The target was a bacterial DUF433 domain-containing protein: MKFDRITFDPLVMGGKPCIRGMRITVGMIVGLIASGVNKEEILKLYPYLEPEDIDQALAYAAWRAEEIEISEVESKKVA

The starting antibody Fv, numbered sequentially along its heavy (HC) and light (LC) chains, was: VH: DVQLQESGPSLVKPSQTLSLTCSVTGDLIGFQEWSWIRKFPGNRLEYMGYVLDEESTFYNPSLKSRISITRDTSKNQYYLDLNSVTTEDTATYYCANMNKFYWGQGTLVTVSA VL: DIVLTQSPATLSVTPGNSVSLSCRASQSVKKFLHWYQQKSHESPRLLIKYTSTLESGIPSRFSGSGSGTDFTLSINSVETEDFGMYFCQQLLQDPLTFGGGTKLEIK

This is the structural model for those sequences.
């Protein structure tokens, strides 16, 4: 699965997954959705965001949620 | 309607800890980046850092590890602690959200013997 | 740190004339450059976000342009209420940084 809108930069939000280099983390988007803020409302709050940014943030979060972490064997499955 | 309000002492003695509170109304502080910014005499602005959650913070290296930013989601508040202040820490302190561009009204803190 | 250099430090203008304020970054900030107005004893007021997007409620005589390292805030037909300090801010990298400001004053 390709997440070309998800960026990682240690100088931006401590390297957390962000949207296209902006200071908007995947976790912030997921948190808004979980709090009942829908996609259309998020786009109004953050007008630089595009609909596909939210779709990728949700898809990335879903992909990470299915990740199995076993410290010695599964270290290569990240990303 | 979102409001950020700084509160705390207006006068602090050198070597003490400067402690400020930001009270947020009209929005919940969870899952958001909350910042402190200060303005020195002479109009220089300095970004001090943010808290996102208890394990996700950033502190400007210029503050030489004297800074701590924390939050309490149950009170909808976040806090600034700046240790070992000197007269050079005299400034107007703002709480802010840099994603939504919210700013508090600012509180002047004077560090003086 | 990304250094933002604003020029001029002070700009004297007769109301009704147009002005341009400059902000130069020490390295590219892409489009993540924002402009604030600040009057004495007030908090900063956002004017322009992401280089050129006018904030809701800000008069259309304000506009922003530029990219990368060179940015301009333009004010068409300056009004008396426009006098005060103007700051640019980059929102690309930690630590976030501000320019030194331009004071807009009556000539």

Every structure and binding effect here came from prediction, so take them as plausible guesses rather than measurements.

The first design, HC E33A+N99L, was predicted to bind more tightly than the starting antibody. In CDR-H3, N99 had hydrogen-bonded to the backbone of target R23 and touched Y46, whereas leucine lay against target R23, I24 and Y46. In CDR-H1, alanine gave up a salt bridge to target R23 and most of the contact with M13. The added nonpolar contact may have outweighed those losses, and this design became the template for further mutations.

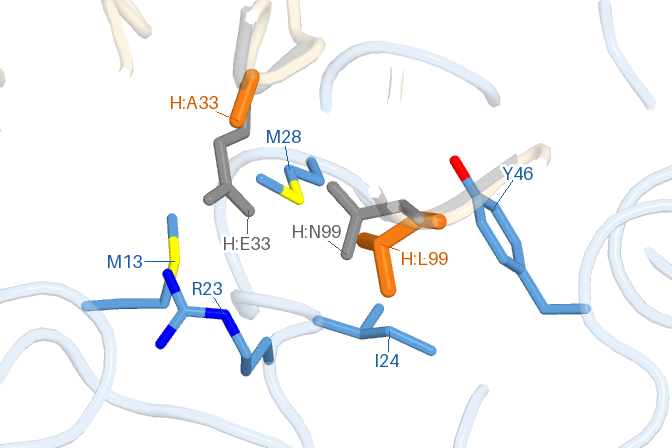
HC E33A+N99L near target M13, R23, I24, M28 and Y46, with old side chains gray, new ones orange and target residues blue. The close-ups each come from a single predicted structure, whose polar contacts are dashed; the text counts only contacts that most of the models share.

With HC L52P + LC L96F, predicted binding was far weaker. HC L52 in CDR-H2 had rested against target K16 and M28, and LC L96 in CDR-L3 against target R23. The mutant could not be placed reliably, so a loop distorted by proline or crowding by phenylalanine remained conjecture. The template stayed.

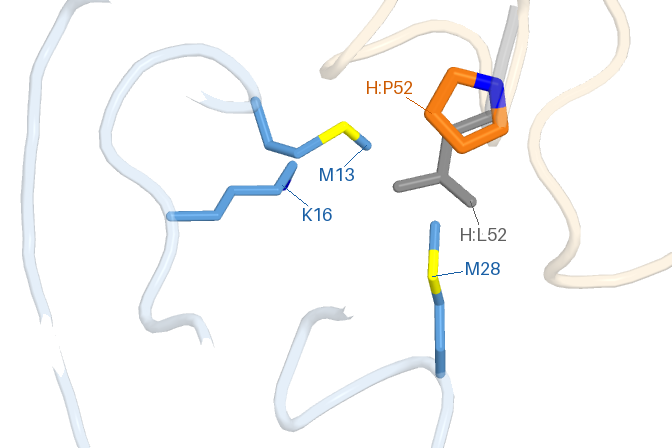
HC L52P, laid onto the earlier design's pose, beside target M13, K16 and M28.

Next came HC L28S+G30R+L52D, and the modelled interface improved. Aspartate 52 replaced leucine's nonpolar contacts with a salt bridge to target K16. HC positions 28 and 30 made no steady contact before or after, but nearby HC F31 now reached target L32 and S35, and HC Q32 reached target Y46. Although the LC lost contacts with target M22 and the M13 backbone, all three mutations were carried forward.

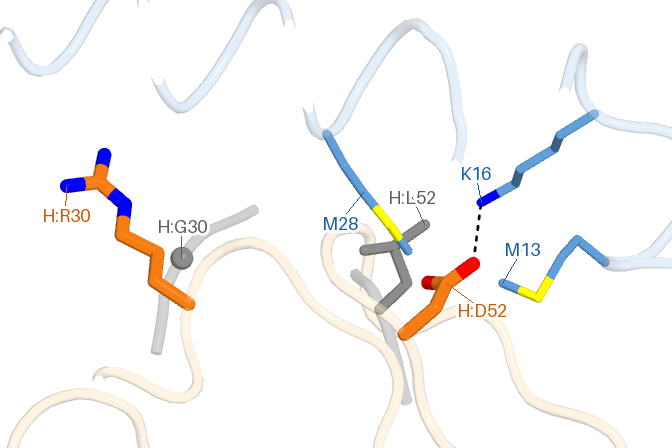
HC G30R+L52D with target M13, K16 and M28.

HC E54Q+K100V was predicted to bind more weakly than this template and was dropped. In CDR-H2, neutral glutamine only grazed target K16, where glutamate had formed a salt bridge. In CDR-H3, the short valine lost lysine's contact with target Y46 and its hydrogen bond to the L45 backbone. Either loss could have mattered.

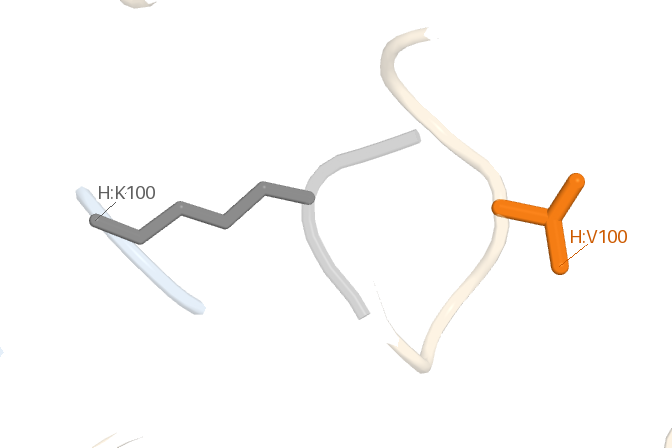
HC K100V, with the old binder laid onto the new pose and no target residue close enough to draw.

HC S56D+M98D improved the modelled interface and became the template. At position 56 in CDR-H2, a hydrogen bond to target K16 became a salt bridge, adding negative charge around that lysine. Position 98 in CDR-H3 only brushed target R23 with either side chain. The contacts pointed toward S56D, but neither mutation was tried alone.

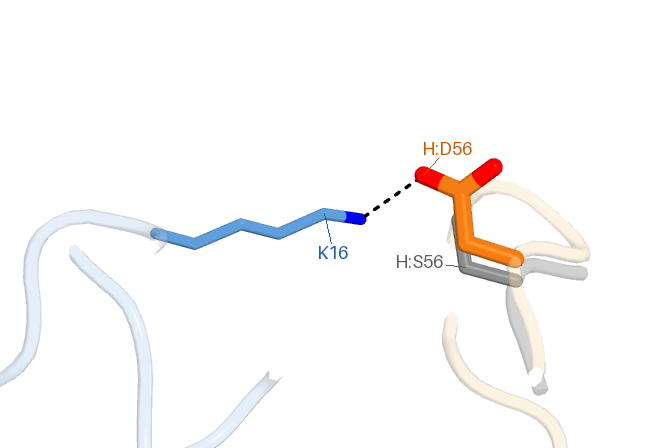
HC S56D beside target K16.

For LC L91S+L92K, the prediction was tighter binding. In CDR-L3, L92 had hardly reached target V12, whereas lysine formed a salt bridge with target D9. The smaller S91 largely withdrew from target R23, which in this model paired with HC D98, and HC L99 gained contact with target Y48. Better charge pairing plausibly helped, and both mutations entered the template.

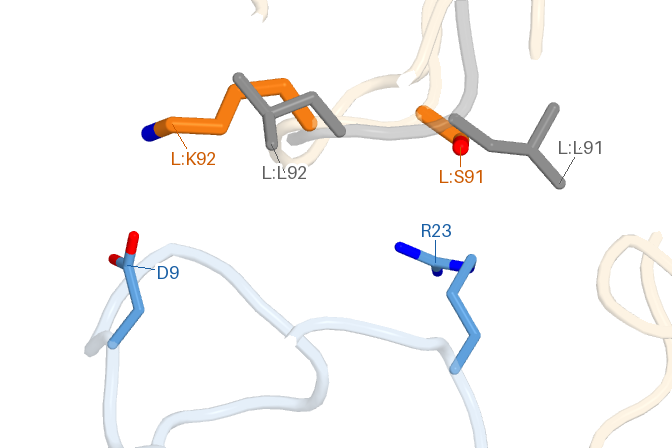
LC L91S+L92K with target D9 and R23.

The modelled interface deteriorated with HC D53S+K100R + LC S91D. HC S53 in CDR-H2 lost most of aspartate's contact with target M28, while HC R100 met target Y46 as lysine had. LC D91 leaned on target R23, but HC D98 and L99 lost their hold on that arginine, perhaps displaced by the new acid. The salt bridge to target D9 also went, and the template was kept.

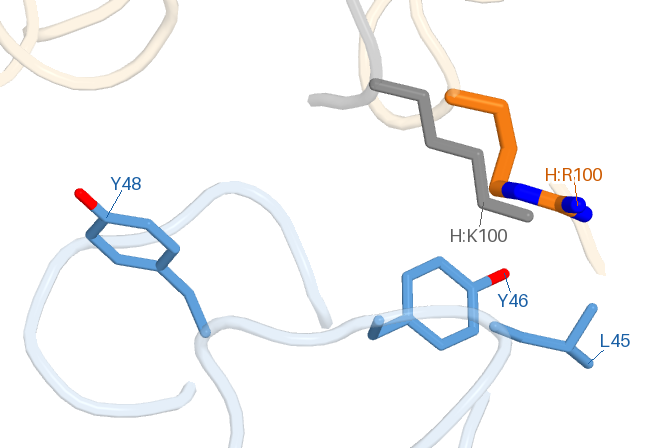
HC K100R near target L45, Y46 and Y48.

HC F31Y+D53I + LC F32T gave weaker predicted binding and was set aside. HC Y31 kept contact with target G31 and L32 but not S35, while HC I53 touched target G27 as well as M28. In CDR-L1, threonine lost the contacts that the phenylalanine ring had made with target G21 and M22. New LC contacts with target Y48 apparently did not compensate.

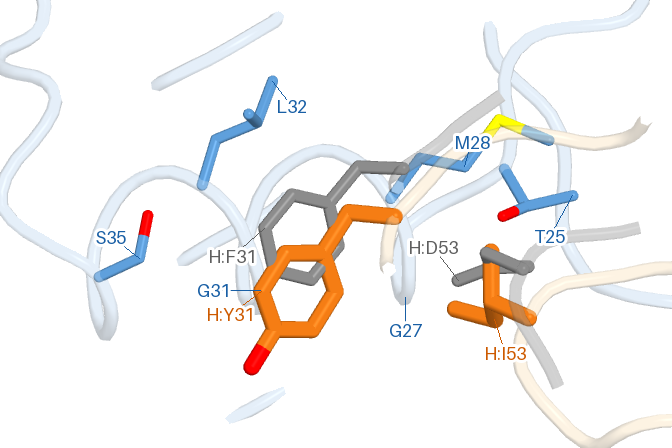
HC F31Y+D53I with target T25, G27, M28, G31, L32 and S35.

HC Y50E + LC S91T was predicted to bind more weakly than the template. HC position 50 in CDR-H2 traded its ring contact with target M13 for a salt bridge to R23, while LC position 91 still only skimmed that arginine. Meanwhile HC D98 lost its own bridge to target R23, so the new charge pair seemed merely to replace an existing one.

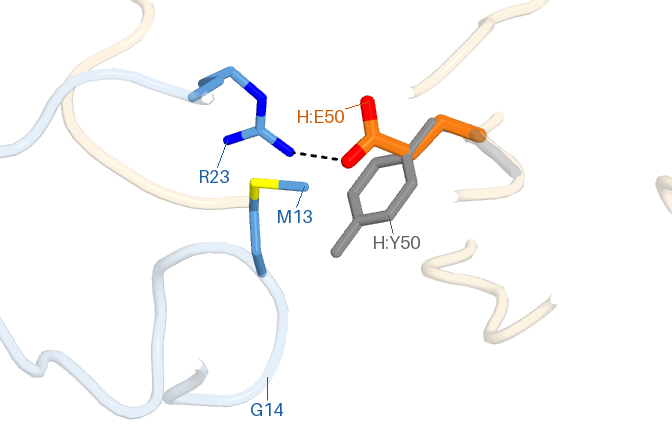
HC Y50E near target M13, G14 and R23.

With HC Y50G + LC D94Y, the modelled interface deteriorated sharply. Glycine left HC position 50 with no side chain to meet target M13. In CDR-L3, tyrosine kept the backbone hydrogen bond with target L11 and hydrogen-bonded to R23, but lost aspartate's salt bridge to R23 and its bond to the M13 backbone. Either mutation could have caused the damage, and neither was kept.

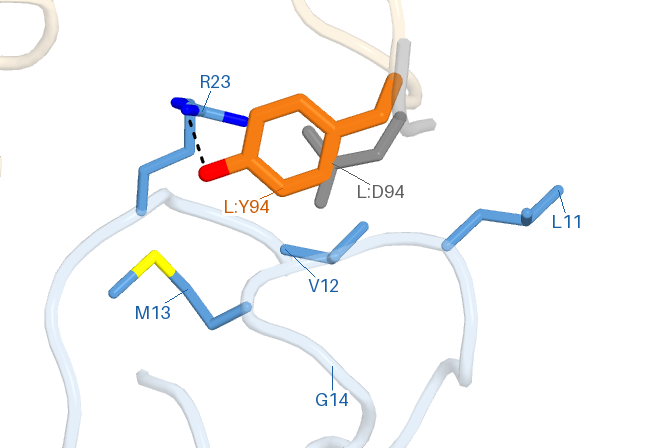
LC D94Y with target L11, V12, M13, G14 and R23.

Then came HC F31M+D53S + LC L96I, for which predicted binding was weaker than the template's. HC M31 reached target M28 but let go of S35, and HC S53 scarcely met target M28. LC I96 sat against target R23 as leucine had. A new hydrogen bond from HC R30 to target S35 was apparently not enough.

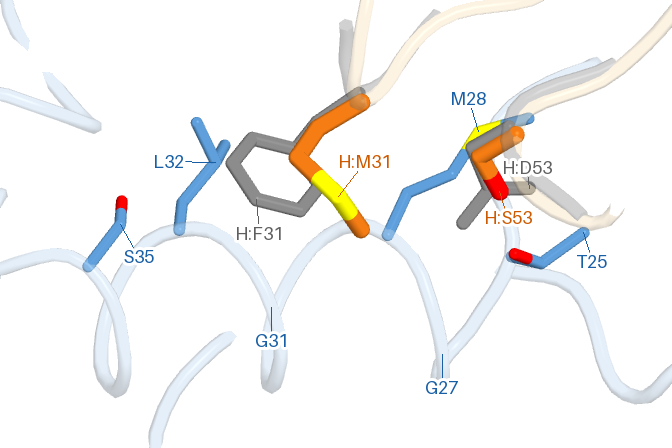
HC F31M+D53S beside target M28, G31, L32 and S35.

HC F31Q+D53S also weakened predicted binding, leaving the template in place. Glutamine stayed against target G31 and L32 without reaching S35, and serine again drew back from target M28. No other contact changes stood out, suggesting that coverage of this target helix mattered.

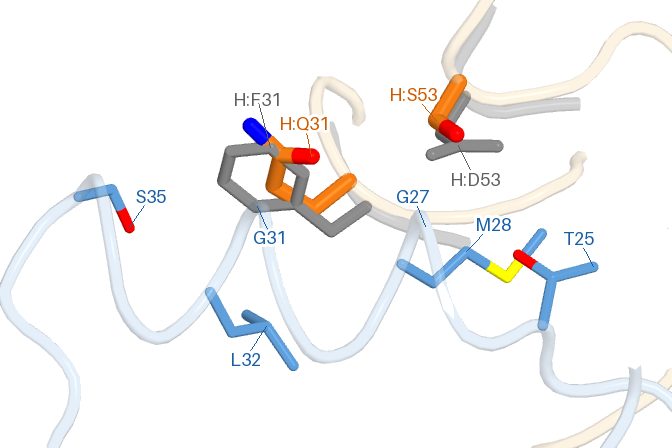
HC F31Q+D53S near target M28, G31, L32 and S35.

Under HC D52E+E54D, the modelled interface deteriorated, and the swap was discarded. Both acids still formed salt bridges with target K16, and the longer HC E52 also touched target M13, so the local contacts did not explain the result. The cost may have lain elsewhere: HC D56 sat less snugly against target K16, HC D98 lost its bridge to target R23, and LC F32 left target M22.

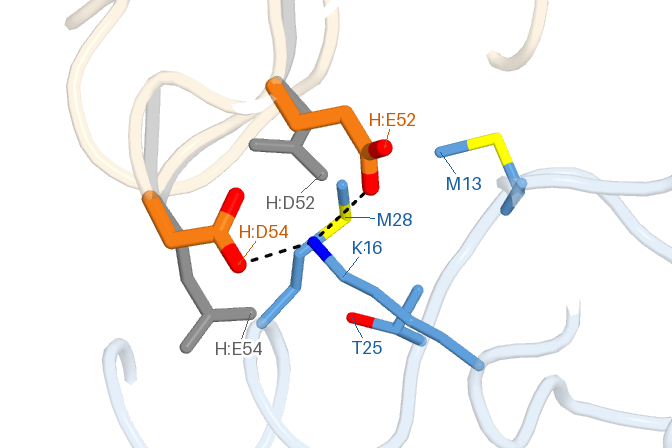
HC D52E+E54D with target M13, K16, T25 and M28.

HC F31D+D98L was expected to bind more weakly than the template. HC D31 placed a charge against target G31 and L32 and fell short of S35. HC L98 made no steady contact, where aspartate had paired with target R23. Both positions had arguably been given chemistry unsuited to their neighbours.

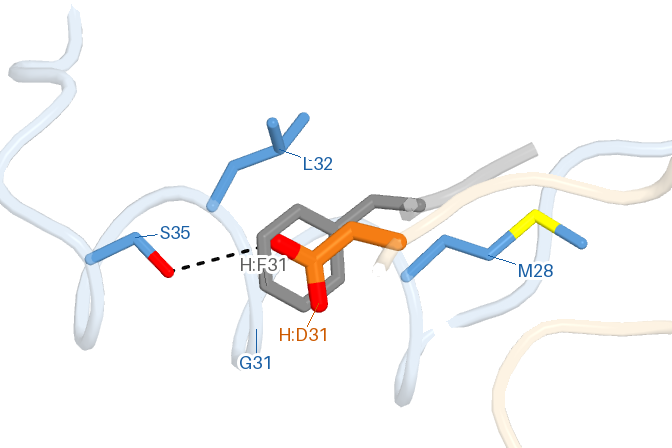
HC F31D beside target M28, G31, L32 and S35.

For HC Y50M+D52Y, predicted binding was much weaker. Methionine touched target M13 and R23. Tyrosine lay against target M13 and K16 and hydrogen-bonded to the M13 backbone, but could not keep aspartate's salt bridge. HC E54 also lost its bridge to target K16, although HC D53 gained one, so the bulky ring may have disturbed the acidic loop.

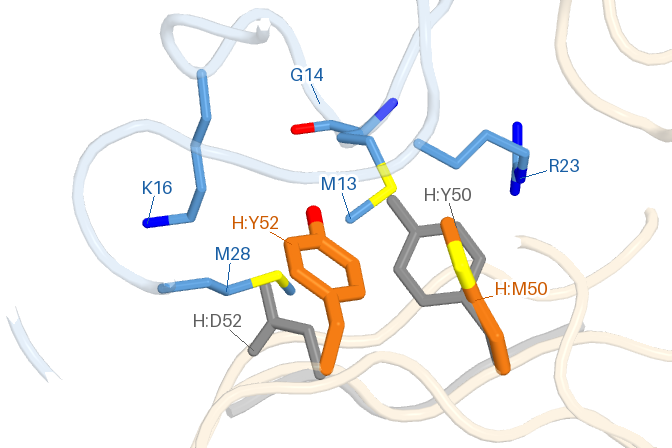
HC Y50M+D52Y with target M13, G14, K16, R23 and M28.

The best design overall therefore carried HC L28S+G30R+E33A+L52D+S56D+M98D+N99L + LC L91S+L92K. It had a confidently modelled interface and was predicted to bind far more tightly than the start: VH: DVQLQESGPSLVKPSQTLSLTCSVTGDSIRFQAWSWIRKFPGNRLEYMGYVDDEEDTFYNPSLKSRISITRDTSKNQYYLDLNSVTTEDTATYYCANDLKFYWGQGTLVTVSA VL: DIVLTQSPATLSVTPGNSVSLSCRASQSVKKFLHWYQQKSHESPRLLIKYTSTLESGIPSRFSGSGSGTDFTLSINSVETEDFGMYFCQQSKQDPLTFGGGTKLEIK

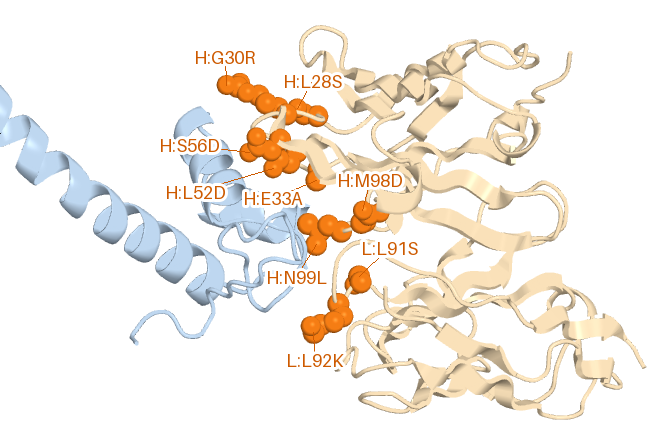
The whole final complex, with the target pale blue, the binder pale orange and side chains that differ from the start as orange spheres.

So what did this target want from a binder? The predictions favored matched charges: HC D52, E54 and D56 around target K16, HC D98 and LC D94 at target R23, and LC K92 opposite target D9. They also favored leucine at HC 99 against target I24, Y46 and Y48, with HC K100 alongside. Aromatic rings completed the interface: HC F31 on the target helix from G31 to S35, HC Y50 on target M13, and LC F32 on target G21 and M22.

Because mutations always came in groups, these individual preferences remained inferences. With that caution, the predictions argued against replacing those rings or HC D53, putting proline or tyrosine at HC 52, changing the lengths of the acids around target K16, and crowding further acids onto target R23.